User: The target is an Arm DNA-binding domain-containing protein from Tannerellaceae.

Target sequence: MKSTFSVIFYLKRQVVKKDGTVSVMGRITVDGSQTQFSCKLTVDPKLWDTKGGRVTGKSTAALEANRLLVDAHTHQQALSGNHGA

Starting nanobody, numbered sequentially: QVQLQESGGGLVQAGGSLRLSCTASGRTSSIFTMGWFRQAPGKDREFVAAISWRIGYTDNAGSVKGRFTISRDNAKNTVYLQMNSLKPEDTAVYYCAARTSVQPYRSDRIDYWGQGTQVTVSS

This is the structural model for those sequences.
Amino acid sequence: MKSTFSVIFYLKRQVVKKDGTVSVMGRITVDGSQTQFSCKLTVDPKLWDTKGGRVTGKSTAALEANRLLVDAHTHQQALSGNHGA
Amino acid sequence: QVQLQESGGGLVQAGGSLRLSCTASGRTSSIFTMGWFRQAPGKDREFVAAISWRIGYTDNAGSVKGRFTISRDNAKNTVYLQMNSLKPEDTAVYYCAARTSVQPYRSDRIDYWGQGTQVTVSS
């Protein structure tokens, strides 16, 4: 049996908070079926790299956010049973 | 709701040192970064230093780089600003600041402020 797995990160642009920030979401795709989850992270959309699915810039907040996104990807990959990817 | 309380300000001669503390209380799990801003008389608040809450990445404004060091004690929910080689131009009210989101280093993007602590550097 063969399965496919991916995770991407994107902004929930439909809901802008009063400070102008937007929530970061993850989308899991397993064999064509999609599920979404909150990364529990809000970001100024001007700092978001849509193609890369990450925060731009060198600020302490950007560095920490991107580390958290890497950790979320690794966690979801482990839950999928994908070894060595 | 987060409350921030600064301490450690005072009067010091040029070339001296001070260490500021800021303790966070309340819903501290919402904090993403903490840091310091300062405001000299007649000027806008300006960024001094920031530290990320969980990992501890740090950044300093160019004007204080090499002289000021930000650090944290996670067990006490406290950040510190060690200020060395102080100059009269460092005289200002120093404000602890906390953010709950990823935003630029700007005073209008801060979610919580402390009350401020006066630092006066005499020549």

Reply: All structures and binding changes here come from computational prediction, not from measurement.

User: The first round is I55→Y, in the binder's CDR2. The isoleucine rests against the target's helix at E64 and R67, and its backbone hydrogen-bonds to E64. Does predicted binding go up, go down or stay flat?

Reply: Up, by a large margin. Tyrosine keeps those contacts, extends to the target's L68 and hydrogen-bonds to D71. The ring probably covers more of the helix while placing its hydroxyl beside the carboxylate. This becomes the parent sequence.

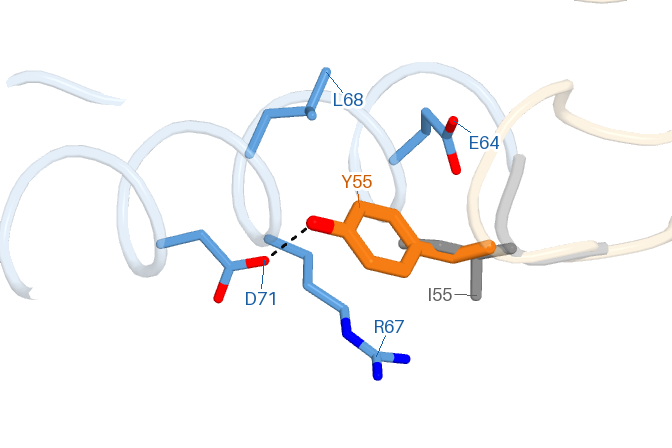
I55→Y beside target E64, R67, L68 and D71, with the old side chain gray, the new one orange and the target's residues blue. Throughout, dashed lines are the polar contacts of just the one model drawn; the text goes by what most predictions agree on, which may be fewer bonds.

User: The binder's W53, also in CDR2, only grazes target E64. Would W53→Y be worth keeping?

Reply: Not especially; predicted binding barely changes. Tyrosine is just as marginal a contact, so either ring seems to contribute little. The parent keeps W53.

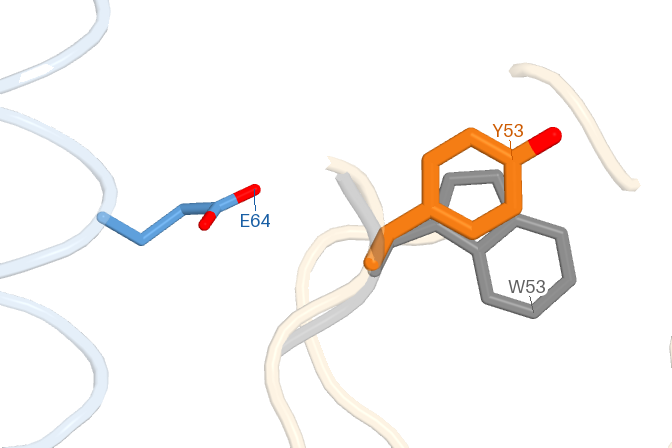
W53→Y near target E64.

User: Y57 in CDR2 lies against target T60, L63, E64 and R67, and hydrogen-bonds to R67. Is Y57→E a neutral change?

Reply: No, it is predicted to be very detrimental. Glutamate forms a salt bridge with R67, but keeps close packing only with L63. An exposed charge pair apparently cannot replace a ring spread across the helix.

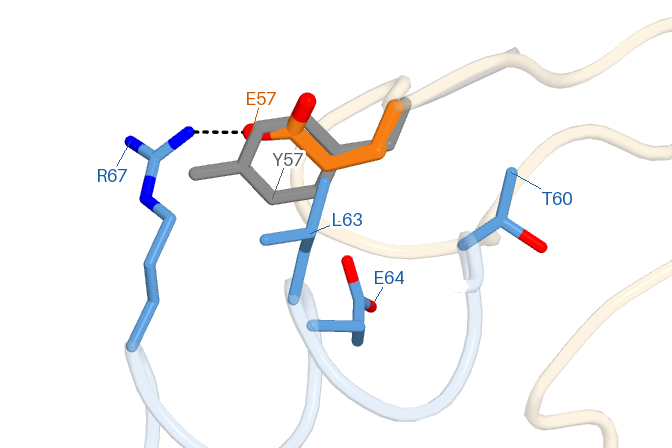
Y57→E with target T60, L63, E64 and R67.

User: The binder's Y55 covers target E64, R67 and L68 and hydrogen-bonds to D71. Which binds more tightly, Y55→W or the parent sequence?

Reply: The parent does, in the prediction. Tryptophan touches the same residues but loses the hydrogen bond to D71, suggesting that tyrosine's hydroxyl matters more than extra ring area.

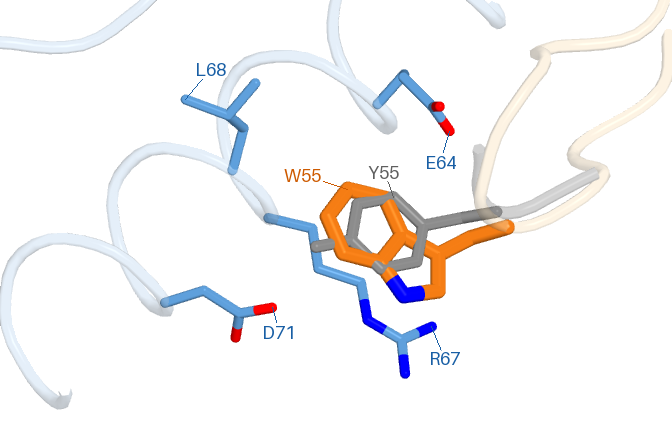
Y55→W with target E64, R67, L68 and D71.

User: S52 in CDR2 sits against target E64 and hydrogen-bonds to it. If S52→K were the only difference, would binding remain the same?

Reply: No, it is expected to fall sharply, and the variant cannot be placed reliably on the target. Lysine might seem a natural partner for glutamate, but it is probably too long for the space serine occupies.

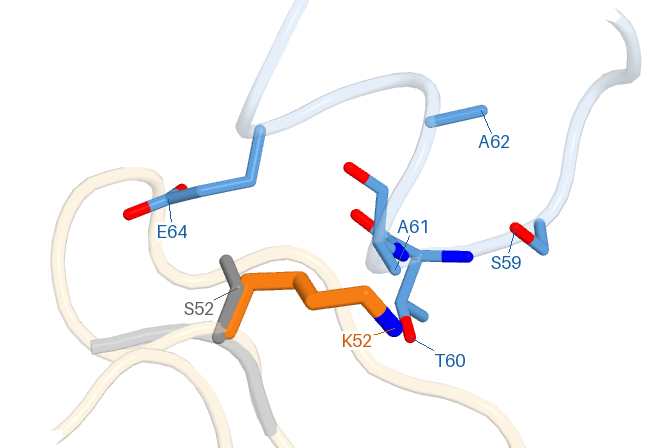
S52→K overlaid on the parent's pose, with target S59, T60, A61, A62 and E64.

User: S101, in the binder's CDR3, touches T42 on a target strand. Does S101→A damage binding?

Reply: It doesn't; modelled binding is stable. Alanine contacts the target's T42 and T21, so a small side chain seems sufficient here even without a hydroxyl. The parent keeps serine.

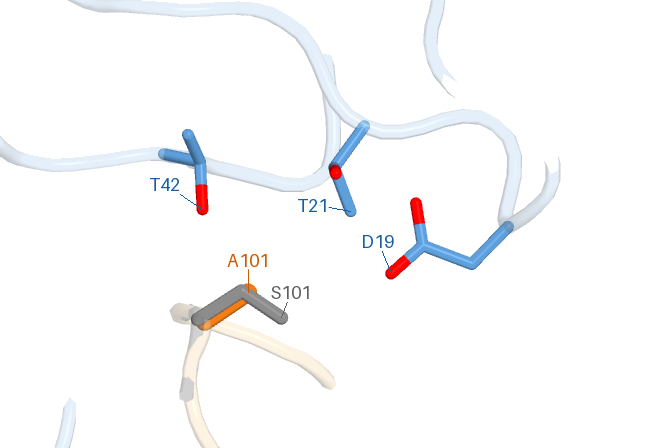
S101→A with target D19, T21 and T42.

User: Y55→K/Y57→W replaces both binder tyrosines that lie along the target helix and hydrogen-bond to D71 and R67, respectively. Up, down or flat?

Reply: Far down in the prediction, with no dependable binding arrangement. Lysine removes a ring and could bring positive charge close to the target's R67, while tryptophan adds bulk. This round cannot divide the blame between them.

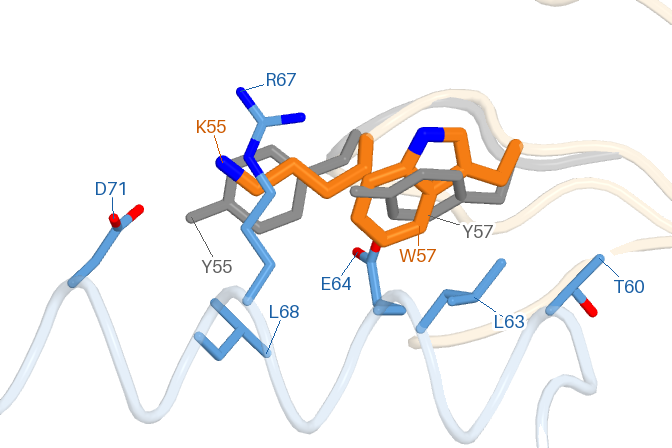
Y55→K/Y57→W overlaid on the parent's pose, with target T60, L63, E64, R67, L68 and D71.

User: The binder's G56 only skims target E64, while Y57 spans T60, L63, E64 and R67. Would G56→A/Y57→F be worth adopting?

Reply: Not especially; computed binding hardly moves. Alanine stays peripheral, and phenylalanine keeps tyrosine's packing without the hydrogen bond to R67. Unless the substitutions offset each other, the ring matters more than the hydroxyl at 57. The parent stands.

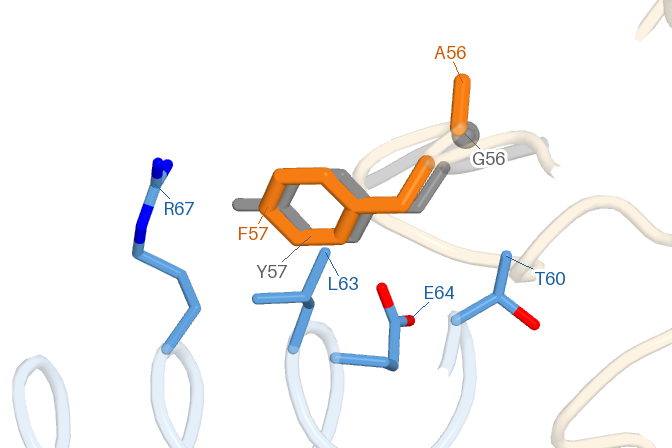
G56→A/Y57→F with target T60, L63, E64 and R67.

User: In CDR2, S52 hydrogen-bonds to target E64 and T58 brushes target T60. Is S52→N/T58→V neutral?

Reply: No, the prediction is much worse, and it gives no trustworthy structure for the complex. Enlarging S52 is again a plausible cause, though the valine could also contribute.

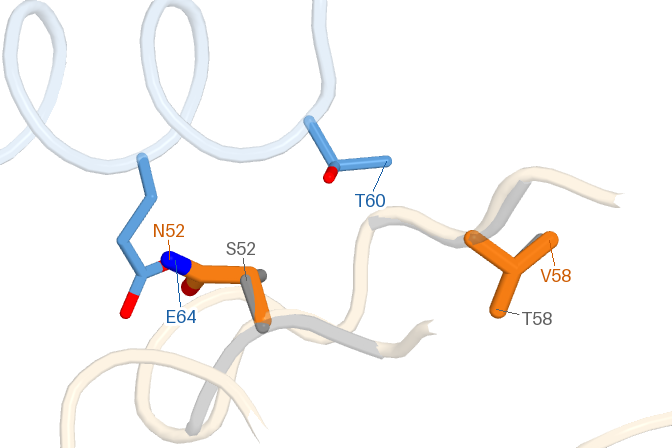
S52→N/T58→V overlaid on the parent's pose, with target T60 and E64.

User: Back at the binder's S101, which rests on target T42, does S101→Q or the parent sequence bind more tightly?

Reply: The parent, by a wide predicted margin. Glutamine hydrogen-bonds to the target's D19 and T21 but gives up the contact with T42. New hydrogen bonds apparently do not compensate for a long side chain in a spot suited to a small one.

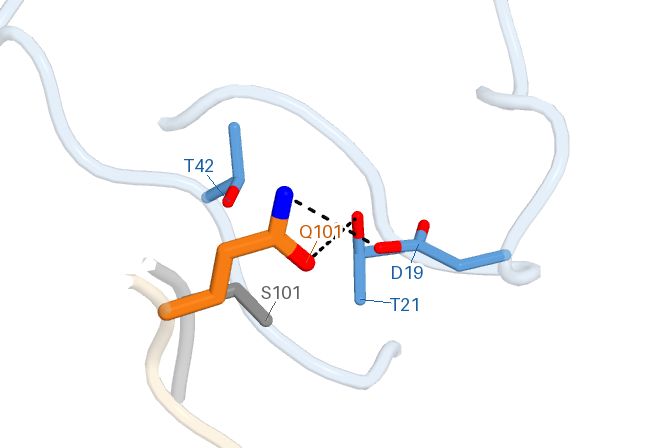
S101→Q with target D19, T21 and T42.

User: Q103 in CDR3 hydrogen-bonds to D19 and touches T21, both in a target loop. With Q103→V alone, would binding remain the same?

Reply: No, it is predicted to increase. Valine makes only glancing contact with the target's T21, D44 and L47, but the binder's S101 gains a hydrogen bond to T42. The benefit may be indirect, with valine helping CDR3 settle against the strand. This is the new parent sequence.

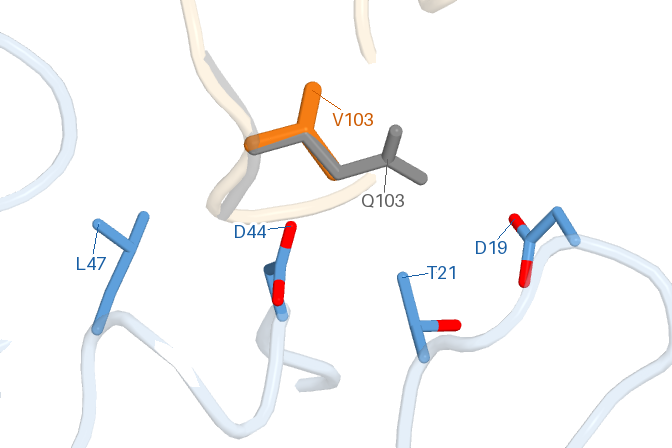
Q103→V with target D19, T21, D44 and L47.

User: R109 in CDR3 forms a salt bridge with target D44 and hydrogen-bonds to the backbone of D19. Does R109→H damage binding?

Reply: It does; predicted binding suffers badly. Histidine holds no consistent contact with the target. Being shorter and mostly uncharged, it probably lacks the reach and charge that suit this acidic patch.

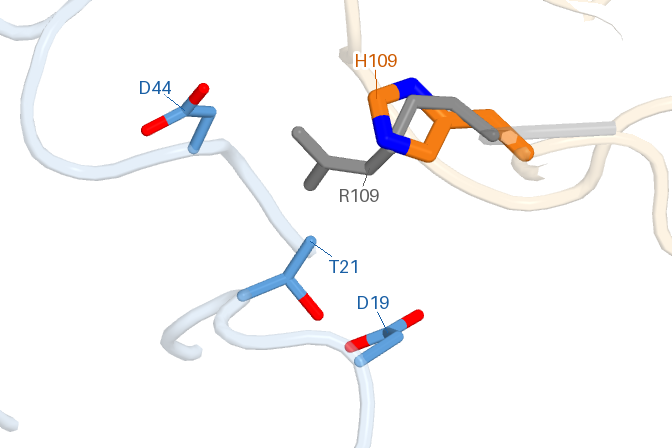
R109→H with target D19, T21 and D44.

User: F32 in CDR1 contacts target L41, A61, E64, A65 and L68. Y105 in CDR3 touches target S59 and hydrogen-bonds to T60. For F32→L/Y105→N, is it up, down or flat?

Reply: Up, according to the prediction. Leucine retains only A61 and E64, and asparagine has no lasting target contact, while the binder's T33 and S52 now pack against T60. Smaller side chains may let the binder sit closer there, but the contacts do not clearly explain the gain, and neither substitution can be credited alone. Both enter the parent sequence.

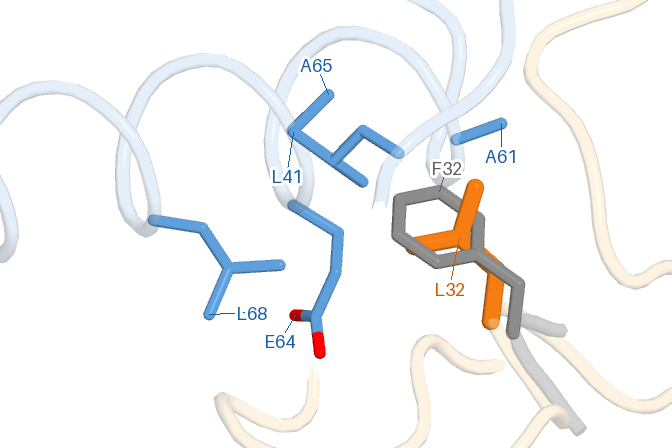
The F32→L substitution with target L41, A61, E64, A65 and L68.

User: The binder's S101 now both touches and hydrogen-bonds to target T42. Would S101→L be worth keeping?

Reply: No, modelled binding declines. Leucine still touches T42 but loses the hydrogen bond, and the binder's neighboring V102 loses contact with target A61. Since alanine was tolerated earlier, bulk is the likelier problem.

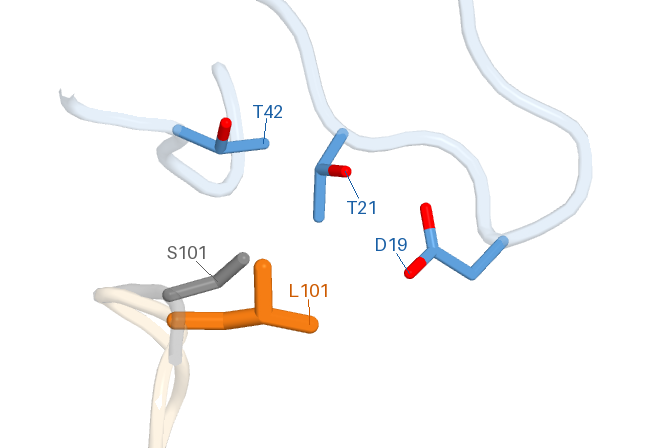
S101→L with target D19, T21 and T42.

User: Next to that serine on T42, the binder's V102 makes backbone hydrogen bonds with target T42 and D44 and nestles against V43, V55 and A61. Is S101→N/V102→I neutral?

Reply: No, it is predicted to be detrimental. Asparagine hydrogen-bonds to the target's D19 instead of T42. Isoleucine preserves the backbone pairing and reaches L41 and A65, but loses V55. The decline fits a preference for small residues at 101, although isoleucine's share is unresolved.

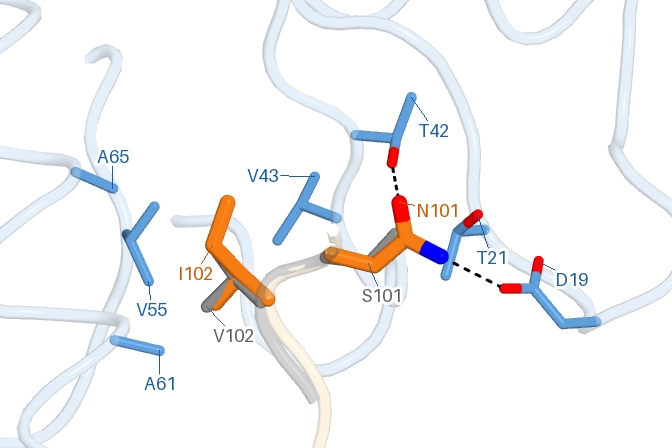
S101→N/V102→I with target D19, T21, T42, V43, V55, A61 and A65.

User: The binder's Y57 currently lies on target L63, E64 and R67, hydrogen-bonding to R67. Which binds more tightly, Y57→L or the parent sequence?

Reply: The prediction favors the parent. Leucine holds on to L63 alone. Hydrophobicity seems insufficient without a flat ring that also reaches E64 and R67.

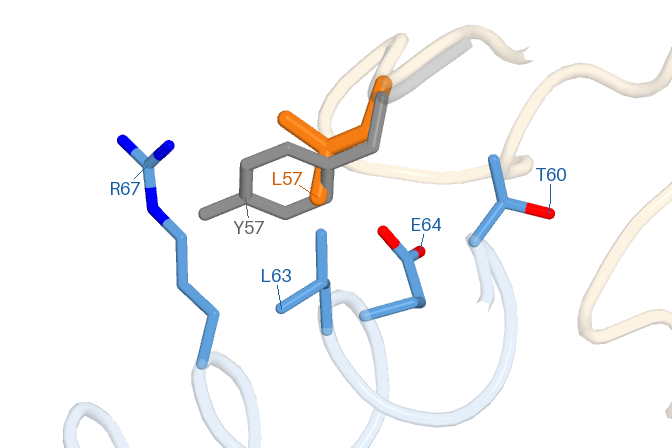
Y57→L with target T60, L63, E64 and R67.

User: A50 in CDR2 has only a faint contact with target T60. With A50→R, would binding remain the same?

Reply: Yes, it is expected to stay about the same. Arginine packs against T60, but the binder's T33 and S52 lose their contacts there, and R109 trades its D44 salt bridge for a hydrogen bond to D19's backbone. Gains and losses may cancel. The parent keeps alanine.

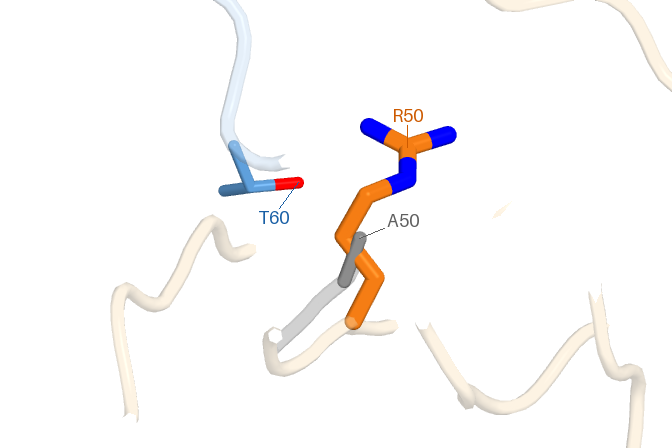
A50→R beside target T60.

User: Y57→W by itself replaces the binder's tyrosine that lies on target L63, E64 and R67 and hydrogen-bonds to R67. Does it damage binding?

Reply: It does; computed binding weakens. Tryptophan covers the same residues without the hydrogen bond. Phenylalanine also lacked that bond and was tolerated alongside G56→A, so the larger ring's fit is the likelier cause.

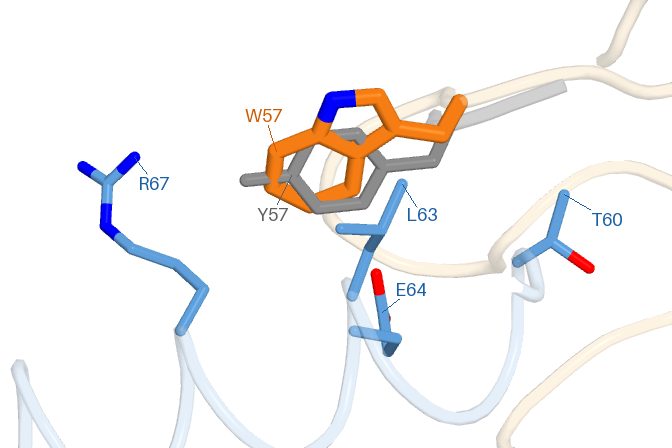
Y57→W with target T60, L63, E64 and R67.

User: Which design comes out best overall?

Reply: The one carrying F32→L/I55→Y/Q103→V/Y105→N. It is predicted to bind far better than the starting nanobody, with a confidently modelled interface.

Its sequence is: QVQLQESGGGLVQAGGSLRLSCTASGRTSSILTMGWFRQAPGKDREFVAAISWRYGYTDNAGSVKGRFTISRDNAKNTVYLQMNSLKPEDTAVYYCAARTSVVPNRSDRIDYWGQGTQVTVSS

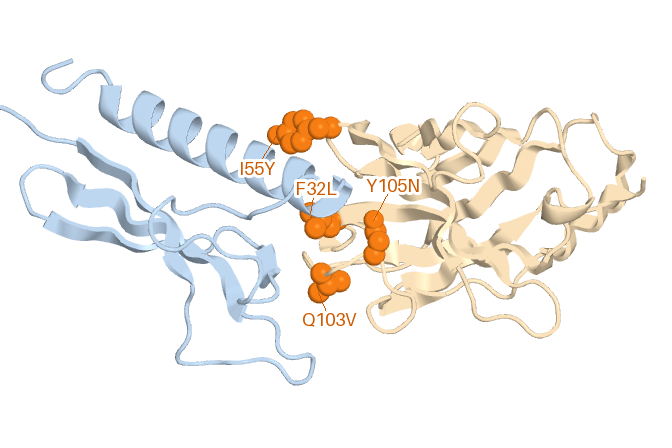
The whole final complex, with the target pale blue, the binder pale orange and the side chains that differ from the start as orange spheres.

User: What does this target want from a binder?

Reply: Along the target's helix, the predictions favor two rings from CDR2. Binder position 55 does best with tyrosine, whose hydroxyl reaches D71. Position 57 suits tyrosine, or probably phenylalanine, lying across L63, E64 and R67. Small S52 hydrogen-bonds to E64, as do the backbones of binder residues 54 and 55.

At the target's strand and loops, they favor a small residue at binder position 101, valine at 102 pairing its backbone with T42 and D44, valine over glutamine at 103, and arginine at 109 for the acidic patch around D44 and D19. Leucine at 32 and asparagine at 105 are favored as a pair.

The predictions argue against enlarging 52 or 101, placing tryptophan at 55 or 57, removing the ring at 57, and replacing R109 with histidine. Here, a new salt bridge or hydrogen bond does not appear to make up for a side chain of the wrong size or shape.